# Side-chain variants of a minibinder against methylthioribulose-1-phosphate dehydratase

The target was methylthioribulose-1-phosphate dehydratase from *Bacillus pumilus*, an enzyme of methionine salvage.

Target sequence: MADEKNKRWQELADVKRELAQRDWFYGTSGNLSIKVSDDPITFLVTASGKDKRKETDEDFVLVNAAGNPVDPDVPLRPSAETQLHTYVYERTNAGCCLHVHTIDNNVISELYGDKGEIRFKGNEIIKALGYWEEDAEVSLPIIENPAHIPHLAAQFAKHLTEESESGAVLIRNHGITVWGKTASEAKRVLEAYEFLFSYYLKLTLYQKQLVT

Starting sequence of the 90-residue minibinder: HLTPLERQVQAELRAVDRQKDALYDGLDNVANGAKADVRKYYGRKGSTGENRRIKRAAIIAITDVFFANADAIDAVFDPKMEKVRAQEYQ

Predicted structure:
């Protein structure tokens, strides 16, 4: 138990450091988690209100499936969005869940929000999402962003399936949530989607210039 | 500055949102209570592969009921909000 928690803490801290180097933690935005035990479900989740560019002993809180700290004496508050991470671990076989607010994912979410999805095809990096077919097309769902967390979490959770060891949902004008079996896989999924967002935004701009 | 009509519509929208949010909170609390009961029951029965599978299936089923009820809340409140917003176009 203690050895597993310490291992998962370090894995999540490494991901957090890498995402901070990408400037993906504007303000105190974003939340990350990693599963520590499966039965009962416990996971480390980022503490609310922390600057995720810093590495401290207060970065994460161990919580149960109800979203409460396992140790009631811990003075740290889990992320306000912990319920979404709980649904990932209750409804999938994922071991890690990452949520970031980037400029590119926000712009994509507004441009394609009325369609409820964005589709990607033709990019080699799609293989990093687990789609090895030559003509694979990946659909990323885009959901609305109600302010009330139980409402947001219910809309998010509709996109979780038990077969989904990895996946992603984009939240309109908010951010992306990704999950994977391990911290490394979840990070790879996040990197692939962020690459695709940047690629499509730049491609669209250059295509308009070539046509005109 | 908002007009009196705009101020009235914003106040009404906030009141409708509070009613919807209260219903969501109530459903969430019921679901959380039911899940806690399932976890407590299967905690006493011991940790077998079959018990873990049944527990997980029960947890998923409870949240599926919550999602269905959440859809019903949206079906009632979305038209209500739209009707309130429409007052500004008269």
């Amino acid at each position: 138990m203690a050895d597993e928690k310490n291992k998962r803490w370090q894995e999540l801290a490494d991901v957090k450091r890498e995402l901070a180097q990408r400037d993906w933690f504007y303000g105190t935005s974003g939340n990350l988690s990693i599963k520590v035990s499966d039965d009962p479900i416990t996971f480390l989740v980022t503490a609310s209100g922390k600057d995720k560019r810093k590495e401290t002993d207060e970065d994460f809180v161990l919580v149960n499936a109800a979203g409460n700290p396992v140790d009631p004496d811990v003075p740290l508050r889990p992320s306000a969005e912990t319920q979404l991470h709980t649904y990932v671990y209750e409804r999938t076989n994922a071991g890690c869940c990452l949520h970031v607010h980037t400029i590119d994912n926000n712009v994509i979410s507004e441009l394609y929000g009325d369609k409820g999805e964005i589709r990607f095809k033709g990019n080699e990096i799609i293989k990093a999402l687990g789609y090895w077919e030559e003509d694979a097309e990946v659909s990323l769902p885009i959901i609305e962003n109600p302010a009330h967390i139980p409402h947001l979490a219910a809309q998010f959770a509709k996109h979780l399936t038990e077969e989904s060891e990895s996946g992603a949902v984009l939240i309109r004008n908010h951010g992306i949530t990704v999950w994977g079996k391990t911290a490394s896989e979840a990070k790879r999924v996040l990197e692939a989607y962020e690459f695709l967002f940047s690629y499509y935004l730049k491609l669209t701009l250059y295509q308009k210039q070539l046509v005109t | 500055h908002l007009t009196p009509l705009e101020r009235q519509v914003q106040a009404e929208l906030r009141a409708v949102d509070r009613q919807k949010d209260a219903l969501y909170d109530g459903l969430d609390n019921v679901a959380n209570g039911a899940k806690a009961d399932v976890r407590k029951y299967y905690g006493r029965k011991g940790s077998t592969g079959e018990n873990r599978r049944i527990k997980r299936a029960a947890i998923i089923a409870i949240t599926d009921v919550f999602f269905a009820n959440a859809d019903a809340i949206d079906a009632v409140f979305d038209p209500k909000m739209e009707k309130v917003r429409a007052q500004e176009y008269q």

The site spanned two helical stretches of the target, Q83 to R91 and P150 to K158, together with loop residues including D39, T92, N93 and H148. The binder faced it with two helices. All structures and binding effects described here were predicted by computation, and none was an experimental finding. Each trial applied mutations to the parent sequence, meaning the best binder so far, and was compared with it.

## Trial 1: D25Y, I59Y, T63Y

The mutations were D to Y at position 25, I to Y at position 59 and T to Y at position 63. On the first helix, D25 had hydrogen-bonded to target H148. On the second, I59 had rested against target E90, and T63 against target Y87 while hydrogen-bonding to R91. The modelled interaction became far weaker. No reliable pose emerged, possibly because three added rings crowded the interface.

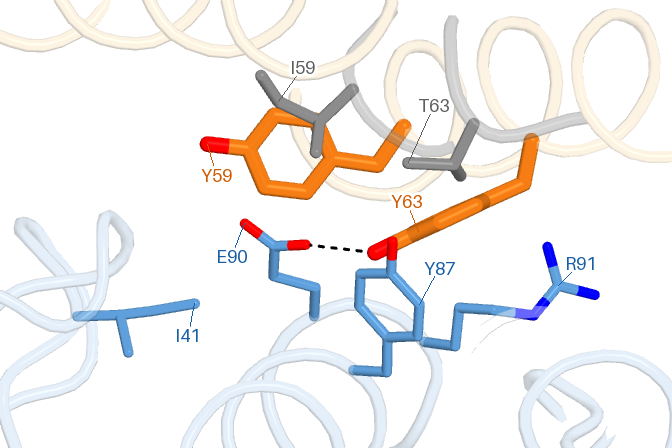
T63Y and I59Y near target Y87, E90 and R91, with old side chains gray, new ones orange and target residues blue. The close-ups each come from a single predicted structure, whose polar contacts are dashed; the description keeps to bonds found in a majority of the models.

## Trial 2: R39Y, I59K, F66M

This trial changed R to Y at position 39, I to K at position 59 and F to M at position 66. Binder R39 had formed a salt bridge with target E90, while I59 and F66 had touched target E90 and A154, respectively. Predicted binding weakened sharply. Y39 lay against target P40, K59 grazed target I41 and E90, and M66 met target Y87. Losing the E90 bridge and another from binder R52 to target D39 probably contributed.

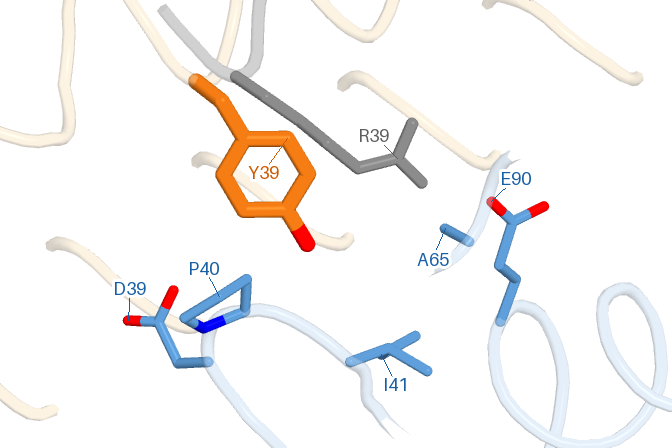
R39Y beside target D39, P40 and E90.

## Trial 3: D28Y, R56N, I60Q

D to Y at position 28 accompanied R to N at position 56 and I to Q at position 60. All three had hydrogen-bonded to the target: D28 to Q83, R56 to N93 and the T92 backbone, and I60 through its own backbone to R91. The result was a far weaker modelled interaction. The binder could not be placed with confidence, leaving the cause unresolved.

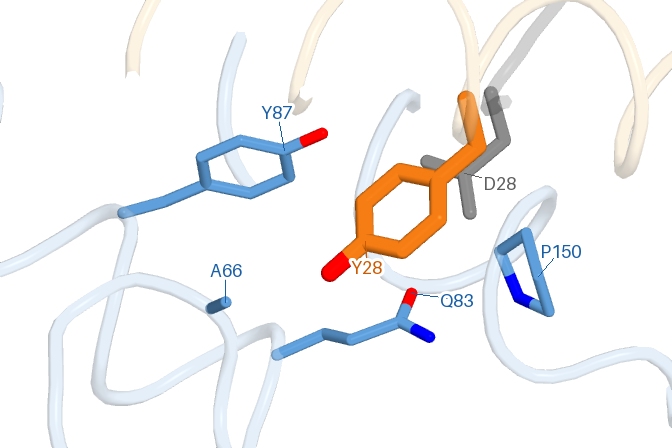
D28Y among target Q83, Y87 and P150.

## Trial 4: D28L, F67I

D to L at position 28 was paired with F to I at position 67. D28 had contacted target Q83 and P150, and the F67 ring had lain against target Y87, R91, A154 and A157. The modelled interaction grew stronger, and this variant became the parent sequence.

L28 packed against target Q83 and P150, giving up the hydrogen bond, while I67 settled against target A154, A157 and K158. Leucine plausibly suited the nonpolar proline ring better than a carboxylate, which is costly to shield from water, and isoleucine may have fitted the alanine surface more easily. Neither mutation was tested alone.

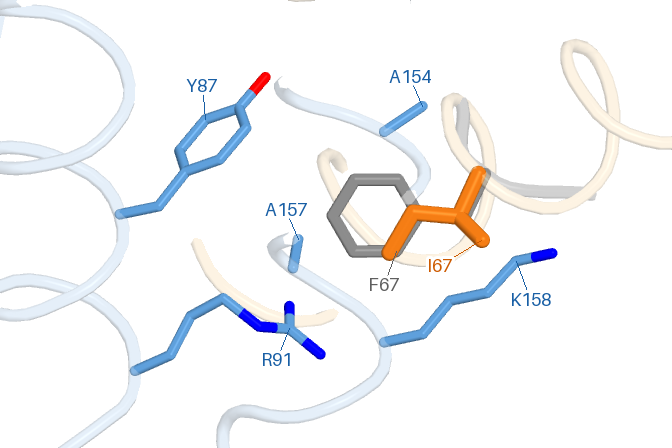
F67I with target Y87, R91, A154, A157 and K158.

## Trial 5: Y24I, D74N, Q87R

The binder received Y to I at position 24, D to N at position 74 and Q to R at position 87. Y24 had covered target P150 and H151, both Y24 and D74 had hydrogen-bonded to that histidine, and Q87 had lacked a steady partner. Modelled strength stayed about the same. I24 kept the packing, N74 kept its hydrogen bond and R87 remained free, suggesting that the tyrosine hydroxyl was dispensable.

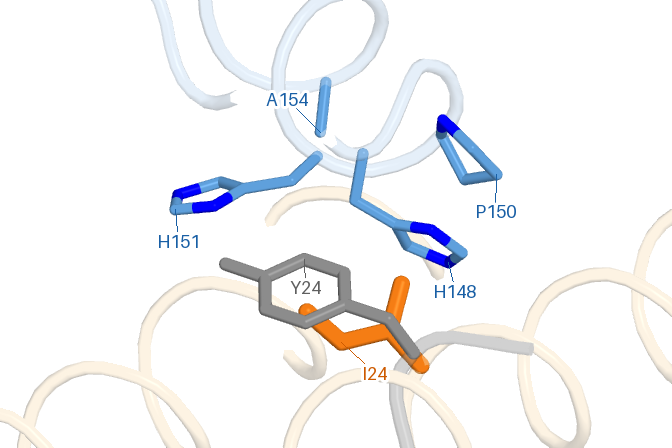
Y24I near target H148, P150 and H151.

## Trial 6: R39E, I67M, D71A

The mutations were R to E at position 39, I to M at position 67 and D to A at position 71. R39 and D71 had formed salt bridges with target E90 and K158, and I67 had touched target A154, A157 and K158. The modelled interaction weakened. Both bridges vanished, M67 lost target A154, and binder E39 sat close to target D39, where like charges probably repelled.

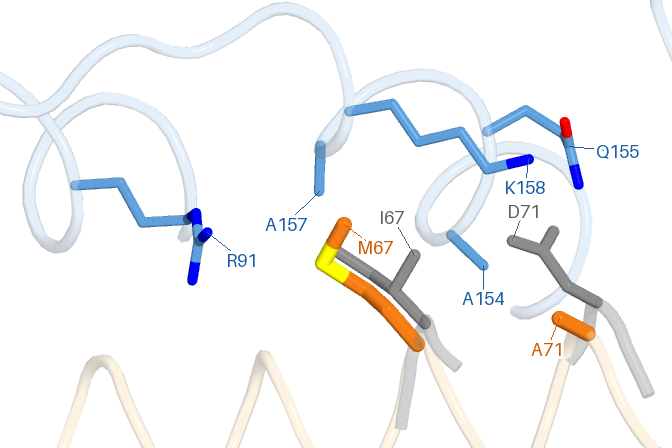
I67M and D71A facing target A154, A157 and K158.

## Trial 7: D21Y, F66Y, I67Q

This variant combined D to Y at position 21, F to Y at position 66 and I to Q at position 67. D21 had contacted target H148, F66 target P150 and A154, and I67 the target's alanine surface. A far weaker modelled interaction followed. Y21 still touched target H148, and Y66 and Q67 hydrogen-bonded to the target backbone at P150 and A154. Those bonds may not have repaid the cost of burying polar groups.

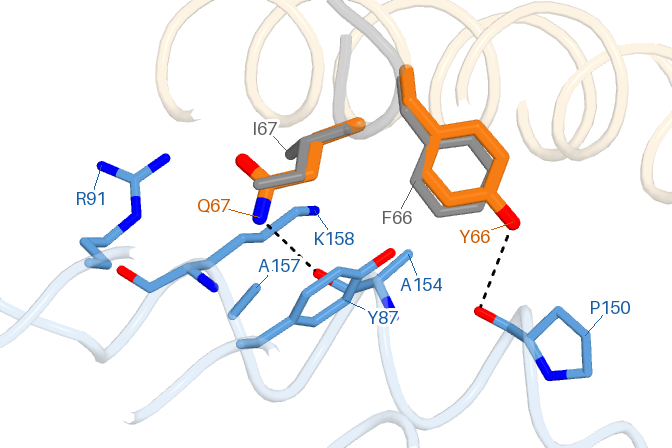
I67Q and F66Y around target P150, A154 and A157.

## Trial 8: Y24I, D74N

Y to I at position 24 and D to N at position 74 replaced two hydrogen-bonding partners of target H151. The modelled interaction was essentially unchanged. I24 packed against target P150 and H151, and N74 retained its bond. The match with trial 5 suggested that the mutation at binder position 87 had mattered little.

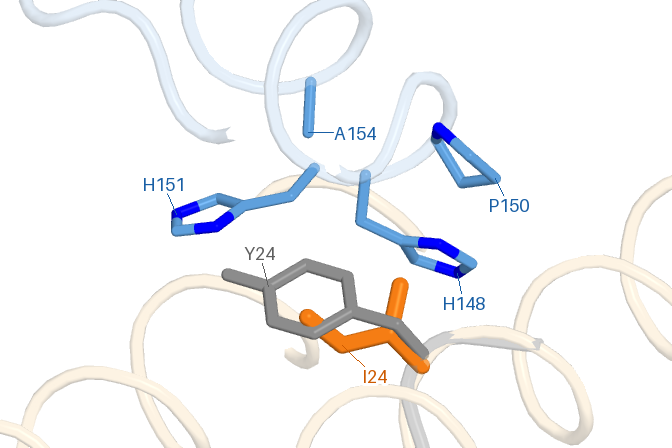
Y24I beside target P150, H151 and A154.

## Trial 9: D21Y, K35R, I67F

D to Y at position 21 came with K to R at position 35 and I to F at position 67. D21 had touched target H148, K35 had bridged to target E90, and I67 had covered the target's alanines. Computed binding became much weaker. Y21 hydrogen-bonded to target H151 and F67 regained its original contacts, but R35 only brushed target Y87. The lost salt bridge and either added ring could have contributed.

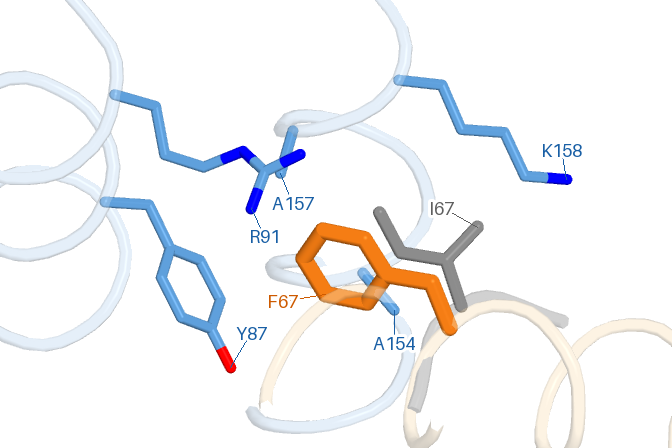
I67F among target Y87, R91, A154 and A157.

## Trial 10: Y24M, R52K, R56K

The binder changed from Y to M at position 24 and from R to K at positions 52 and 56. Y24 had contacted target P150 and H151, R52 had bridged to target D39, and R56 had bonded to target T92 and N93. The modelled interaction held level. M24 touched target H148 and H151, K52 met target D39 without a salt bridge, and K56 kept the bond to target N93. These partial substitutes apparently sufficed.

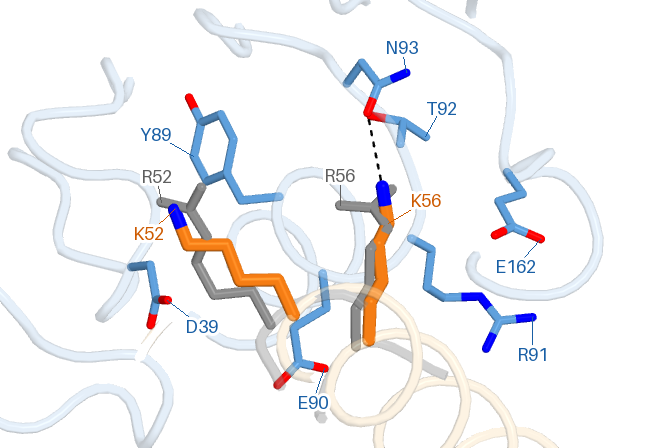
R56K and R52K near target D39, T92 and N93.

## Trial 11: K20R, D74N

K to R at position 20 joined D to N at position 74. K20 had skimmed target H151, to which D74 had hydrogen-bonded. Predicted strength hardly moved. Both new residues reproduced the old contacts, implying that position 74 did not need a negative charge.

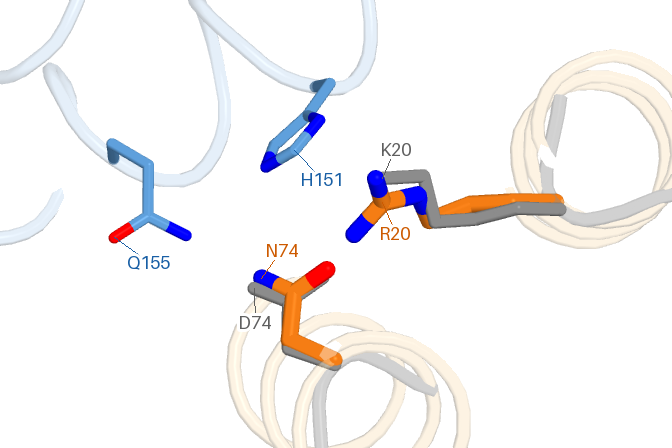
D74N and K20R with target H151 and Q155.

## Trial 12: D25L, I59N, D71Q

The mutations were D to L at position 25, I to N at position 59 and D to Q at position 71. The old residues had engaged target H148, E90 and K158, respectively. The modelled interaction weakened greatly. L25 found no lasting partner, while N59 and Q71 still touched target E90 and K158. Salt bridges from binder positions 39 and 71 disappeared, probably compounding the loss of the D25 hydrogen bond.

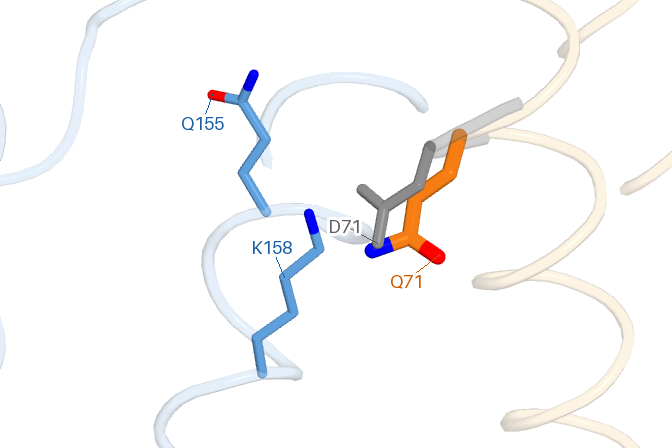
D71Q beside target Q155 and K158.

## Trial 13: Y24I, R56K

Y to I at position 24 was combined with R to K at position 56. Y24 had lain over target P150 and H151, and R56 had bonded to target T92 and N93. There was no appreciable change in the modelled interaction. I24 preserved the packing and K56 the bond to target N93, so the bond to the T92 backbone again seemed optional.

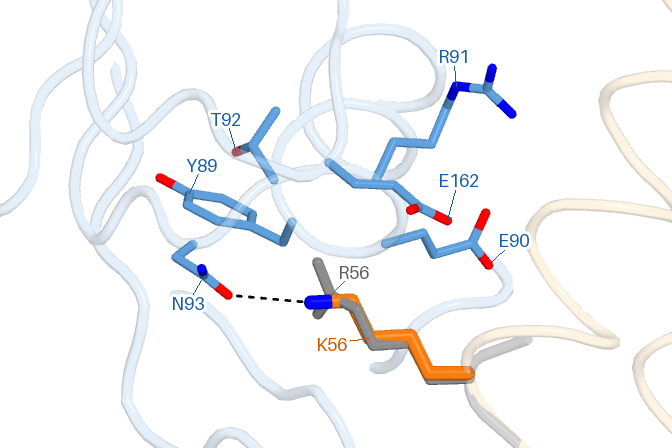
R56K near target R91, T92 and N93.

## Trial 14: L27H, A70V, D74N

This trial introduced L to H at position 27, A to V at position 70 and D to N at position 74. L27 had made no steady target contact, A70 had scarcely reached target A154, and D74 had bonded to target H151. The modelled interaction became slightly stronger, and all three mutations entered the parent sequence.

V70 now packed against target A154, while H27 stayed off the interface and N74 kept the bond. Valine's extra methyl groups may have filled a small gap, although their effect was not isolated.

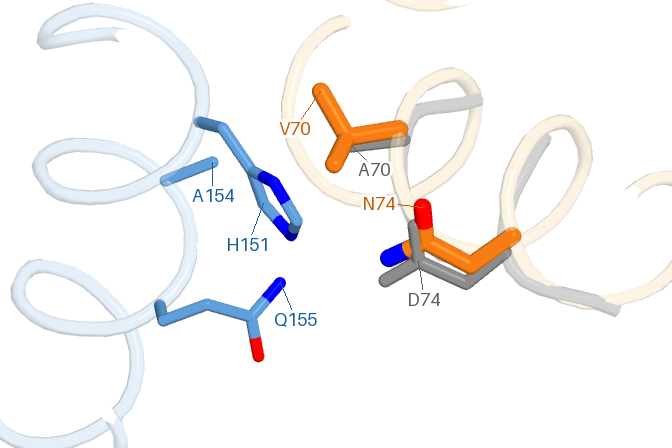
D74N and A70V facing target H151, A154 and Q155.

## Trial 15: R39W, R56F, I67W

R to W at position 39 accompanied R to F at position 56 and I to W at position 67. The arginines had made polar contacts with target E90, T92 and N93, and I67 had touched target A154, A157 and K158. Predicted binding was far weaker. No dependable pose was found, but excess bulk and lost polar partners were plausible causes.

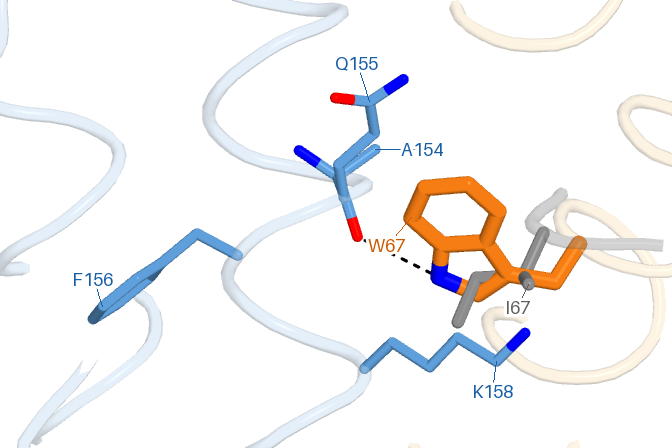
I67W near target A154, Q155 and K158, with the old binder laid onto the new pose.

## Trial 16: K20R, Y24I, K40A

The mutations were K to R at position 20, Y to I at position 24 and K to A at position 40. Neither lysine had contacted the target steadily in this parent sequence, whereas Y24 had touched target H148 and H151. A slightly stronger modelled interaction resulted, and the variant became the parent sequence.

R20 packed against target H151, I24 met target P150 and H151, and A40 had no steady partner. The first two mutations had appeared separately in neutral variants, so the contacts did not clearly explain the gain.

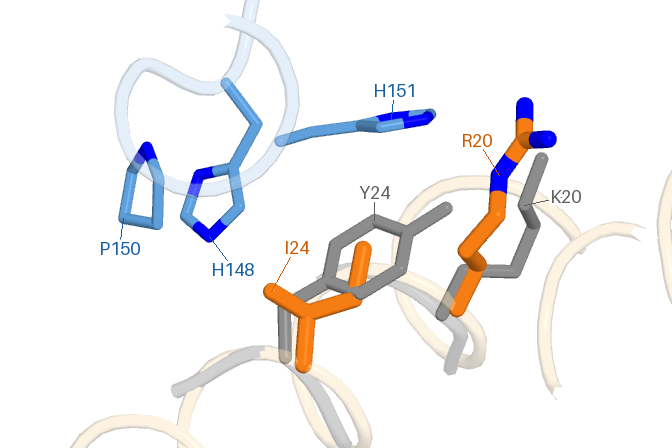
Y24I and K20R around target H148, P150 and H151.

## Trial 17: D21V, R56N, N74Q

D to V at position 21 came with R to N at position 56 and N to Q at position 74. D21 had touched target H148, R56 had bonded to target T92 and N93, and N74 to target H151. The modelled interaction remained about as strong, and the parent sequence was kept. V21 maintained the packing, N56 lost contact, and Q74 bonded to target H151 and Q155. Either the R56 bonds mattered little or new contacts offset their loss.

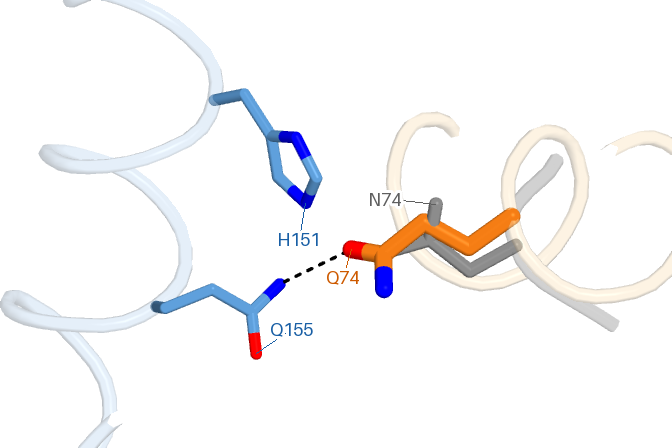
N74Q beside target H151 and Q155.

## The resulting design and the target's preferences

The best design came from trial 16. It carried R20, I24, H27, L28, A40, I67, V70 and N74, and its confidently modelled interaction was far stronger than that of the starting binder.

Final sequence: HLTPLERQVQAELRAVDRQRDALIDGHLNVANGAKADVRAYYGRKGSTGENRRIKRAAIIAITDVFIANVDAINAVFDPKMEKVRAQEYQ

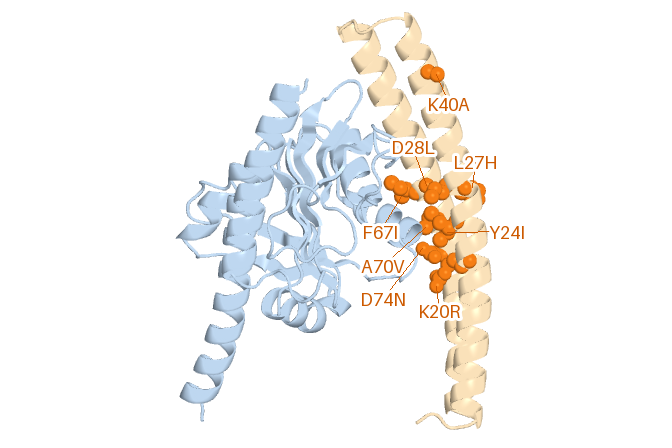
The final complex, with the target pale blue, the binder pale orange and side chains differing from the start as orange spheres.

The predictions favored a compact nonpolar center: binder I24 and L28 against target P150, and binder F66, I67 and V70 around target A154. Alongside it, binder I59, I60 and T63 lay against the target helix bearing Y87, E90 and R91.

Complementary charges surrounded this center in the favored designs, with binder K35 and R39 facing target E90, K55 facing target D39, D64 facing target R91 and D71 facing target K158. Binder D25 and N74 hydrogen-bonded to the target's histidines. Positions 24, 52, 56 and 74 tolerated alternatives.

The predictions disfavored variants that broke the salt bridges to target E90 or K158, placed an acid beside target D39, put polar groups at binder positions 66 and 67, or added large aromatic rings to the interface. Because mutations were always made in groups, these preferences remained inferences about individual positions.